# Tuning a nanobody against a MafI family immunity protein

The target is a MafI family immunity protein from Leeuwenhoekiella, possibly a single domain of it.

Target sequence: MFADSLKTKIKELTKEILTDDWKANYSNKNTKSLGIQDAELIISDFLEHREYTCAFEHLEYVISETETQLTGEQAQKMEKLGLSLKMK

Starting nanobody, numbered sequentially along the chain: QVQLQESGGGTVQPGGSLKLSCSAAPEISSSIKTMGWFRQAPGQEREFVAGIFIRATFTYYADSVKGRFTISRDNAMNAVYLQMNSVKAEDTAVYYCAAGLRNRPFQLPEAYDYWGQGTQVTVSS

Predicted complex (target, then binder):
Amino acid sequence: MFADSLKTKIKELTKEILTDDWKANYSNKNTKSLGIQDAELIISDFLEHREYTCAFEHLEYVISETETQLTGEQAQKMEKLGLSLKMK
Amino acid sequence: QVQLQESGGGTVQPGGSLKLSCSAAPEISSSIKTMGWFRQAPGQEREFVAGIFIRATFTYYADSVKGRFTISRDNAMNAVYLQMNSVKAEDTAVYYCAAGLRNRPFQLPEAYDYWGQGTQVTVSS
Repeated sequence: MFADSLKTKIKELTKEILTDDWKANYSNKNTKSLGIQDAELIISDFLEHREYTCAFEHLEYVISETETQLTGEQAQKMEKLGLSLKMK
Repeated sequence: QVQLQESGGGTVQPGGSLKLSCSAAPEISSSIKTMGWFRQAPGQEREFVAGIFIRATFTYYADSVKGRFTISRDNAMNAVYLQMNSVKAEDTAVYYCAAGLRNRPFQLPEAYDYWGQGTQVTVSS
């Protein structure tokens, strides 16, 4: 998978998961971790610096910390991205 | 072996400015993913001041210092700075540099793997 393709896939999946509804709901979760409220900005910053693994790991971290439910399709996309980054 | 070294502490008048520096040893600098500043006043718990994702440019500040303090890094990513402007008496504390090997920006000290020895900042009229 080319680097530009990875950037696009991570960016699009982030937008698909971290929706406006998701952002409204995170305020009801008690978390002491930084980087949840600003997740999309942090992921975008990593992507602009070509840190694709860091961007993906931050998305994983946010999903886990907020217990965000993924659709089957979203979970499959997460798995494929994880495999692509490990093969790199 | 010293892994993080702070400098720049001292006495400053209220409303004044001071710049703190922290250098990471070459042995750890390529592994660091986050760096930050904490502070501890007498009788208080160590509190988060500012942090940065070293492999990007995103910064985060405690509410008490927003607009007054700025965290920055050098281009080699082996040093960070804390520019302290418009200082107040409540900024008096020992300031600690911290570095983390994981991409996890916790406000809690336990999230960081390396600590400096601390540098005293005293705001005195």

Every structure and every effect on binding described here comes from computation, not from an experiment.

## Trial 1: F58L

Does the F58L variant hold onto the target as well as the starting nanobody?

Prediction: No, it holds on less well. This change shrinks a hydrophobic side chain in the binder's CDR2 loop. Neither version can be placed reliably on the target, so contacts cannot explain the drop. The starting design remains the parent sequence.

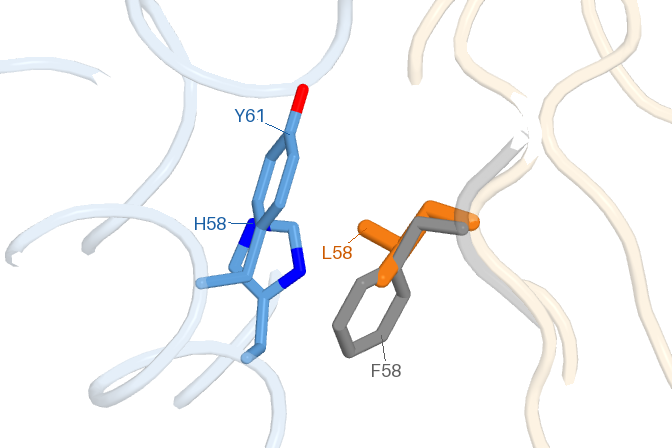
F58L near target H58 and Y61, with the old binder laid onto the new pose, the old side chain gray, the new one orange and target residues blue. Each close-up shows one of several predicted models, with close polar atoms joined by dashes; the discussion ignores those that don't recur across predictions.

## Trial 2: N103F and Q107E

Does the variant with N103F and Q107E, both in CDR3, gain or lose affinity?

Prediction: It gains a great deal. A well-defined complex now emerges. The binder's F103 nestles among target F46, C54, E57, H58 and Y61, while its E107 only grazes target K32, S33 and L34. A large ring plausibly fills this partly aromatic patch better than a small, polar asparagine, although neither change is tested alone. Both enter the parent sequence.

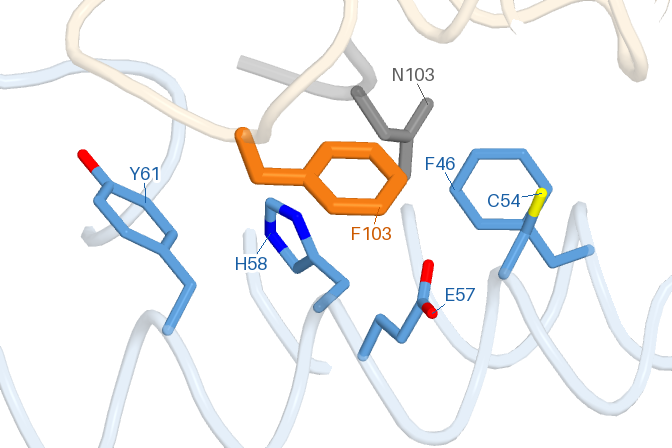
N103F with target F46, C54, E57, H58 and Y61.

## Trial 3: T57L and P105T

Is T57L with P105T affinity-enhancing, affinity-reducing or neutral?

Prediction: Strongly affinity-reducing. In the parent sequence, T57 of CDR2 hydrogen-bonds to target D45 through both backbone and side chain and leans against target H49. P105 of CDR3 rests on target Y61. The variant has no dependable placement. Losing the threonine hydroxyl or the proline's rigidity could each be responsible, and both changes are dropped.

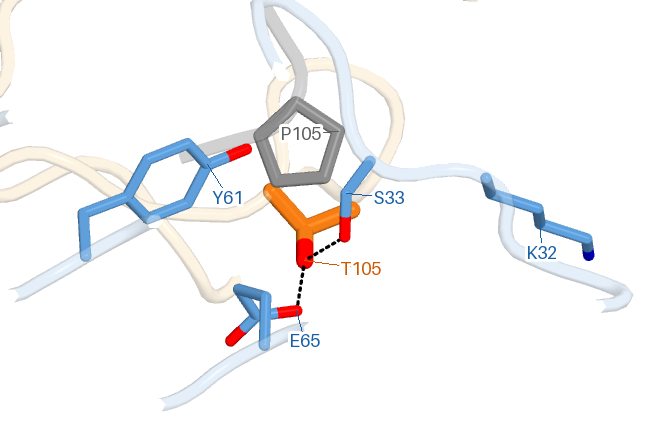
P105T with target K32, S33, Y61 and E65.

## Trial 4: R55H

Would you expect R55H, in CDR2, to bind less well than the parent sequence?

Prediction: Yes, much weaker binding is expected. The binder's R55 forms a salt bridge with target E51. Histidine touches target E51 and C54, but it is shorter and mostly uncharged, and the bridge disappears. Nearby, binder A56 loses contact with target D45, and binder F58 loses its contact with target D38 and its backbone bond to D45. The arginine, which stays, may help seat the whole loop.

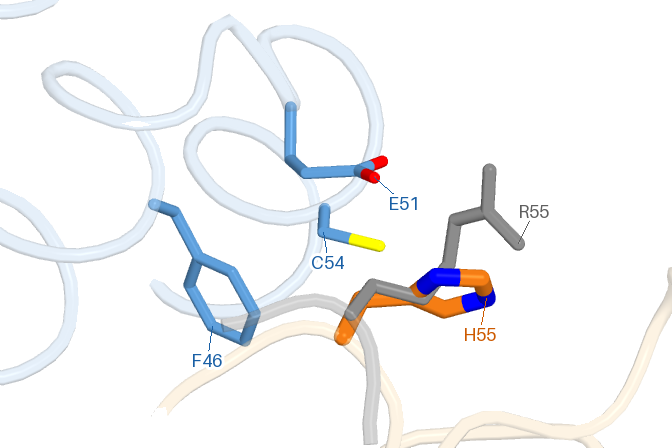
R55H with target F46, E51 and C54.

## Trial 5: F58Y and E107D

F58Y with E107D: good idea or bad idea for binding?

Prediction: Bad idea; binding drops sharply. The binder's F58 lies along target D38, L41, I42 and D45. Tyrosine keeps the backbone bond to D45 and adds a hydrogen bond to D38, but gives up close packing with L41 and D45. The shorter D107 sits against target L34. Binder Y60 also loses its bond to target D38, and binder F103 its contact with target H58. The new hydrogen bond seems to replace an existing one at a cost in packing. Neither change is kept.

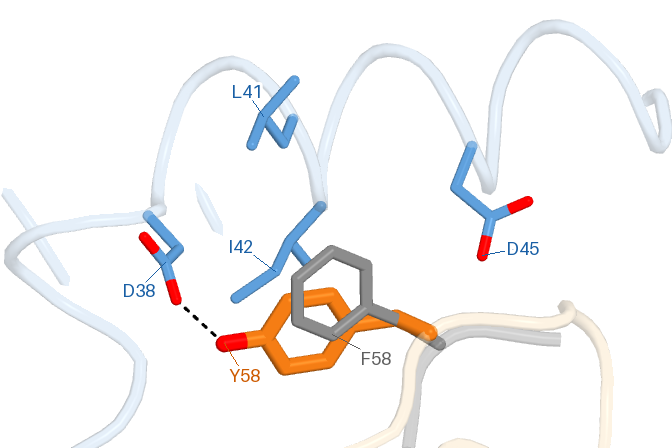
F58Y with target D38, L41, I42 and D45.

## Trial 6: F53L and R55N

With F53L and R55N in CDR2, does the nanobody hold on as well as before?

Prediction: No, far less well. The binder's F53 normally fits against target I42, F46 and H58, and its R55 pairs with target E51. Leucine offers less surface and asparagine no charge, so either could explain why the model no longer settles on a complex. The parent sequence stands.

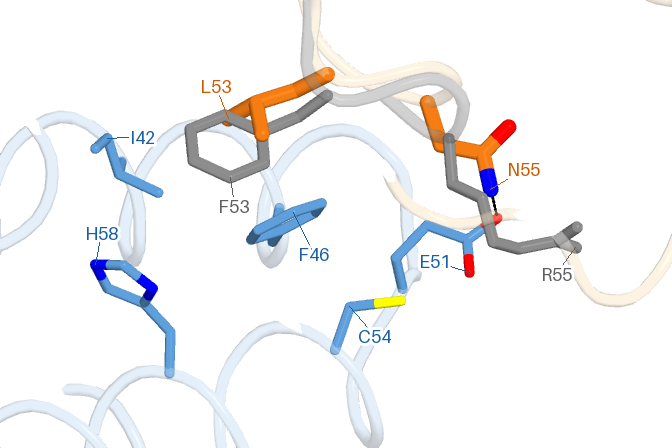
R55N and F53L with target I42, F46, E51, C54 and H58.

## Trial 7: F58Y and Y60L

Does pairing F58Y with Y60L gain or lose affinity?

Prediction: It loses affinity. The binder's Y60, in CDR2, covers target L34 and I42 and hydrogen-bonds to target D38 and the L34 backbone. Leucine, lacking a hydroxyl, retains only the packing with L34. Binder Y58 again bonds to target D38 while letting go of L41, which apparently does not compensate. Both changes are discarded.

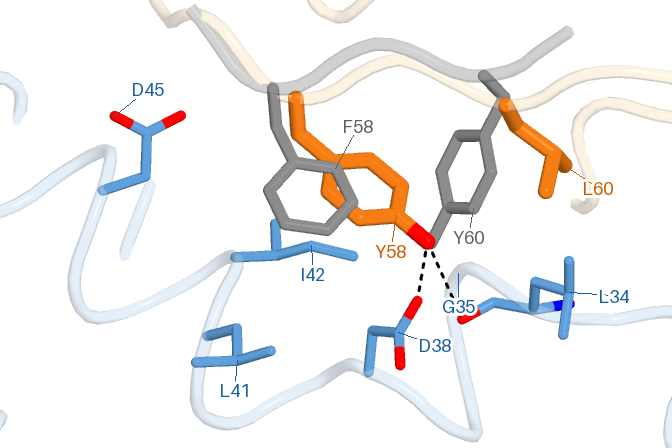
F58Y and Y60L with target L34, G35, D38, L41, I42 and D45.

## Trial 8: T57I and F58Y

How would you categorise T57I with F58Y: enhancing, reducing or neutral?

Prediction: Affinity-reducing. Binder I57 keeps its backbone bond to target D45 but loses the side-chain bond and the contact with target H49. Binder Y58 shifts toward target G35 and bonds to D38, leaving L41 and D45. Elsewhere, binder K33 gains contact with target C54, but binder A56 parts from target D45 and binder Y60 no longer bonds to target D38. The loosened grip on D45 is a plausible cause, and the parent sequence is retained.

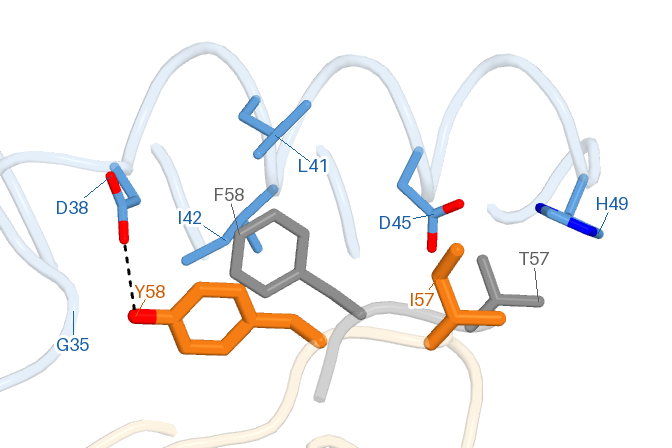
F58Y and T57I with target G35, D38, L41, I42, D45 and H49.

## Trial 9: R55G

Should we anticipate weaker binding from R55G?

Prediction: Yes, much weaker. Glycine has no side chain to pair with target E51 and merely brushes target F46, H49 and E51. A new hydrogen bond from binder E107 to the backbone of target S33 does not make up the difference. As with histidine, the result suggests that this position needs a long, positive side chain. R55 stays.

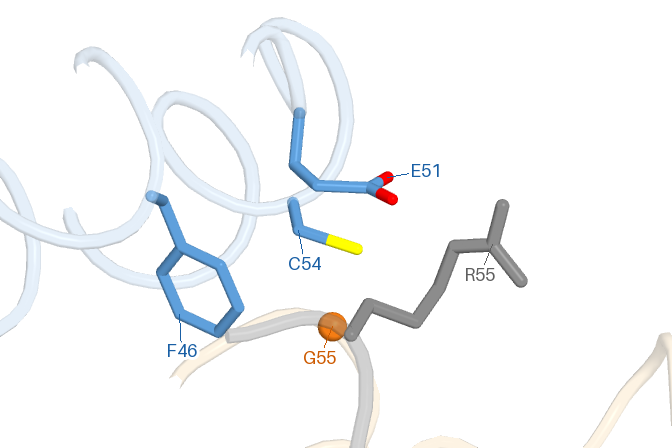
R55G with target F46, E51 and C54.

## Trial 10: Y60P

Is Y60P a good idea or a bad idea for binding?

Prediction: Bad idea; binding falls steeply. The binder gives up the ring that covers target L34 and I42 and the hydroxyl that can bond to target D38, and its position becomes uncertain. Proline may also distort the backbone at the end of CDR2. The change is rejected.

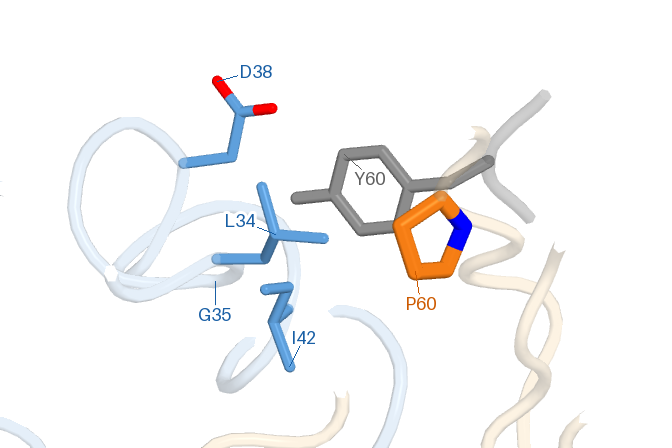
Y60P with target L34, G35, D38 and I42.

## Trial 11: K33R

Does the K33R variant, altered in CDR1, still hold onto the target as well as before?

Prediction: Yes, and even better. The binder's lysine forms a salt bridge with target E57. Arginine preserves it and also lies against target C54, which binder R55 now touches too. The broad guanidinium group probably adds packing while supplying the same charge. K33R joins the parent sequence.

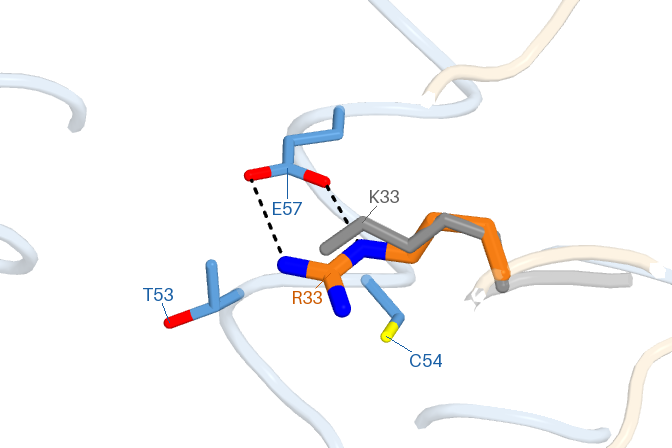
K33R with target T53, C54 and E57.

## Trial 12: F53Y and F58I

Do F53Y and F58I together gain or lose affinity?

Prediction: They gain affinity. Binder Y53 keeps the ring against target I42 and F46 and reaches target H58, which F53 does not touch in the current parent sequence. Binder I58 gives up contact with target D38 and the backbone bond to D45, but fits against L41, I42 and D45. A compact, branched side chain may suit this helix surface, though the credit cannot be divided. Both changes are carried forward.

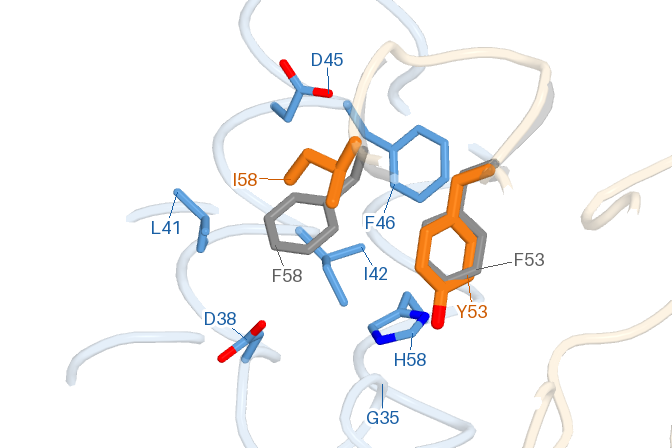
F58I and F53Y with target G35, D38, L41, I42, D45, F46 and H58.

## Trial 13: R55Q and T57F

Is R55Q with T57F enhancing, reducing or neutral for affinity?

Prediction: Strongly affinity-reducing. Glutamine cannot reproduce the salt bridge from binder R55 to target E51, and phenylalanine puts a bulky ring where binder T57 offers a hydroxyl to target D45. No convincing arrangement of the two proteins remains. Either loss might suffice, and neither change is adopted.

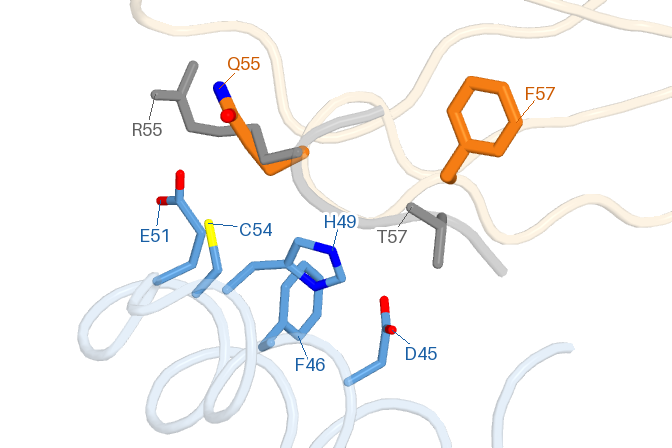
R55Q and T57F with target D45, F46, H49, E51 and C54.

## Trial 14: A56G and G100A

Would you expect A56G with G100A to bind less well than the parent sequence?

Prediction: No, better binding is expected. In CDR2, binder A56 rests on target F46, whereas glycine only skims target D45 and F46. Binder position 100, in CDR3, makes no lasting contact in either form. The contacts do not explain the gain, which might reflect a freer CDR2 turn or a stiffer CDR3. Both changes enter the parent sequence.

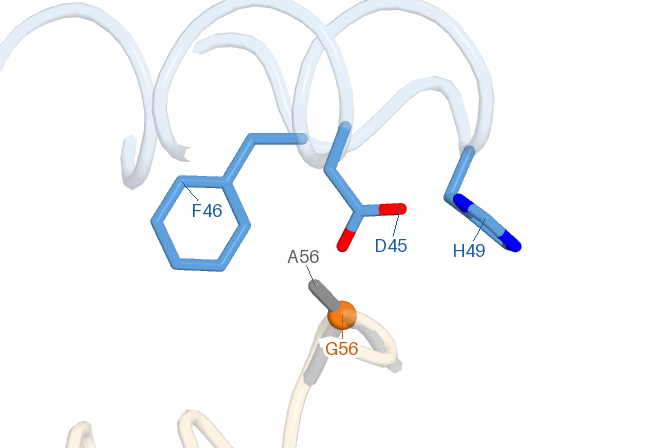
A56G with target D45, F46 and H49.

## Trial 15: I58L and R104F

What about I58L with R104F: good idea or bad idea?

Prediction: Bad idea; binding drops considerably. Binder L58 meets the same target residues as isoleucine: L41, I42 and D45. At position 104 in CDR3, arginine and phenylalanine alike only graze target Y61. These contacts offer no explanation, though losing a positive charge near an acidic surface could matter. The parent sequence is unchanged.

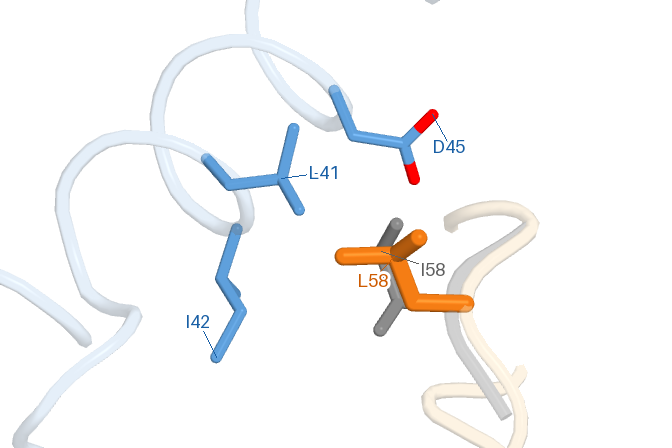
I58L with target L41, I42 and D45.

## Trial 16: Y60S

Does the Y60S variant keep as firm a hold as the parent sequence?

Prediction: No, it holds on less well. Binder Y60 lies against target L34 and D38 and hydrogen-bonds to D38. Serine retains only the L34 contact, and binder F106 loses touch with target G35. A hydroxyl apparently needs the tyrosine ring's reach to be useful here, so Y60 stays.

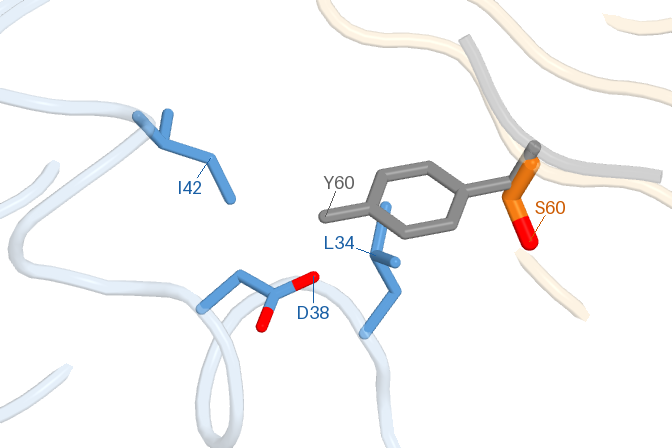
Y60S with target L34, D38 and I42.

## Trial 17: T57D

Does T57D gain or lose affinity for the target?

Prediction: It loses a great deal. Binder T57 bonds to target D45 and touches target H49; with aspartate, the complex is no longer modelled with confidence. The likely reason is that a hydrogen-bond donor gives way to a negative charge facing another negative charge. Threonine is retained.

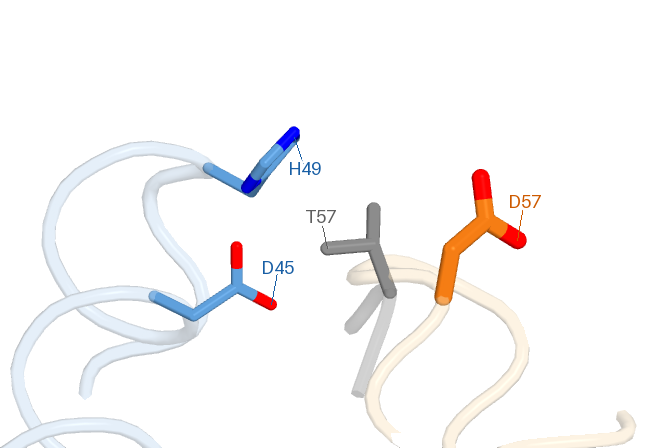
T57D with target D45 and H49.

## Trial 18: R33G and Y60P

Would you class R33G with Y60P as enhancing, reducing or neutral?

Prediction: Strongly affinity-reducing. These changes remove the binder side chains that engage target C54 and E57 on one side and target L34 and D38 on the other, leaving no trustworthy placement. Y60P alone is already very costly in trial 10, so the share due to R33G is unknown. Both are dropped.

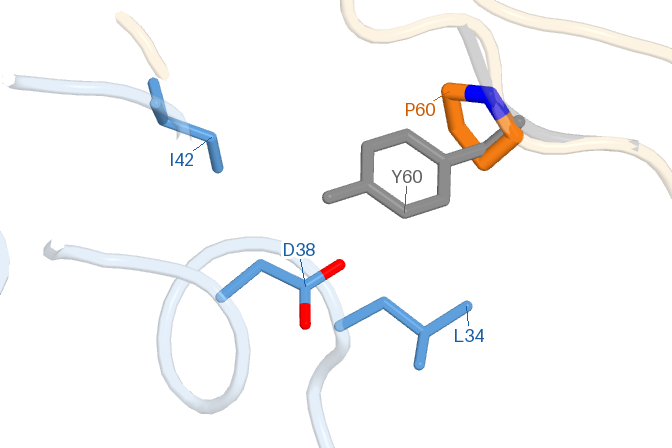
Y60P with target L34, D38 and I42, with the variant laid onto the earlier design's pose.

## Trial 19: Y53L and R55I

Should Y53L with R55I bind less well than the parent sequence?

Prediction: Yes, far weaker binding is anticipated. The binder loses its ring against target I42, F46 and H58 along with its salt bridge to target E51, and the model finds no reliable fit. Other substitutions at binder position 55 are costly by themselves, so Y53L cannot be judged separately. Neither change is kept.

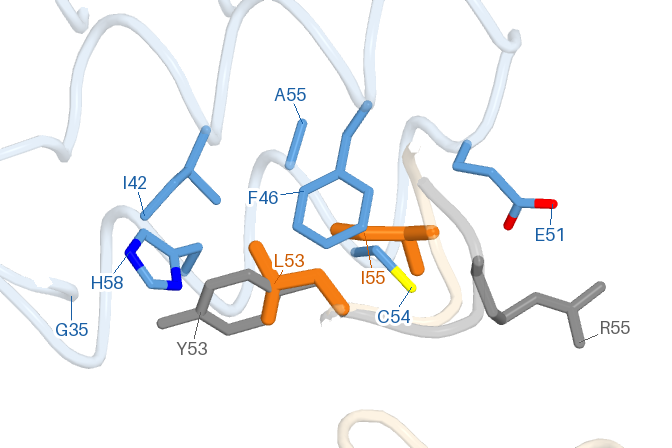
R55I and Y53L with target G35, I42, F46, E51, C54, A55 and H58, with the variant laid onto the earlier design's pose.

## The final design

The best design comes from trial 14 and carries K33R, F53Y, A56G, F58I, G100A, N103F and Q107E. Its interface is confidently modelled, and it is predicted to bind far better than the starting nanobody.

Final sequence: QVQLQESGGGTVQPGGSLKLSCSAAPEISSSIRTMGWFRQAPGQEREFVAGIYIRGTITYYADSVKGRFTISRDNAMNAVYLQMNSVKAEDTAVYYCAAALRFRPFELPEAYDYWGQGTQVTVSS

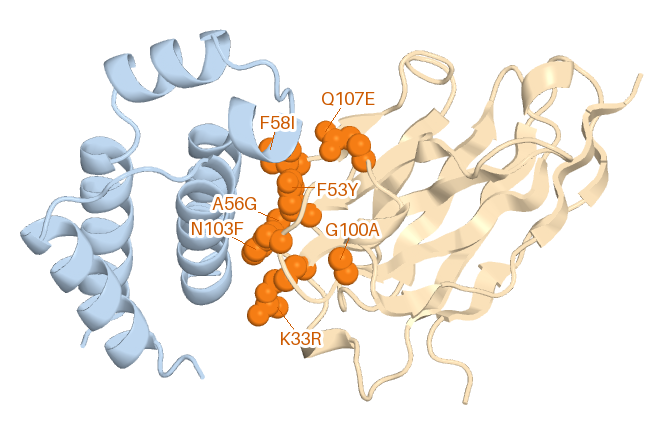
The whole final complex, with the target pale blue, the binder pale orange and side chains that differ from the start as orange spheres.

## What this target wants from a binder

The predictions favor hydrophobic packing on the target's helices, flanked by partners for its acidic residues. Binder F103 and Y53 supply aromatic rings around target F46 and H58, while binder I58 covers target L41 and I42. Each arrives alongside another change, so their individual contributions remain inferences. In CDR3, P105 rests on target Y61, F106 meets target L34 and G35, and E107 bonds to the target's L34 backbone.

The clearest preferences, supported by single changes, concern the acids. The predictions favor arginine at binder positions 33 and 55 for target E57 and E51, threonine at binder 57 for target D45, and tyrosine at binder 60 for target D38.

They argue against removing the charge at binder position 55, placing an acid at 57, or shortening Y60. Variants with a hydrophobic residue at 57, or with leucine or tyrosine at 58, also fare worse, though mostly in combination with other changes. Overall, the predictions favor adding packing while keeping the side-chain salt bridges and hydrogen bonds to these acids intact.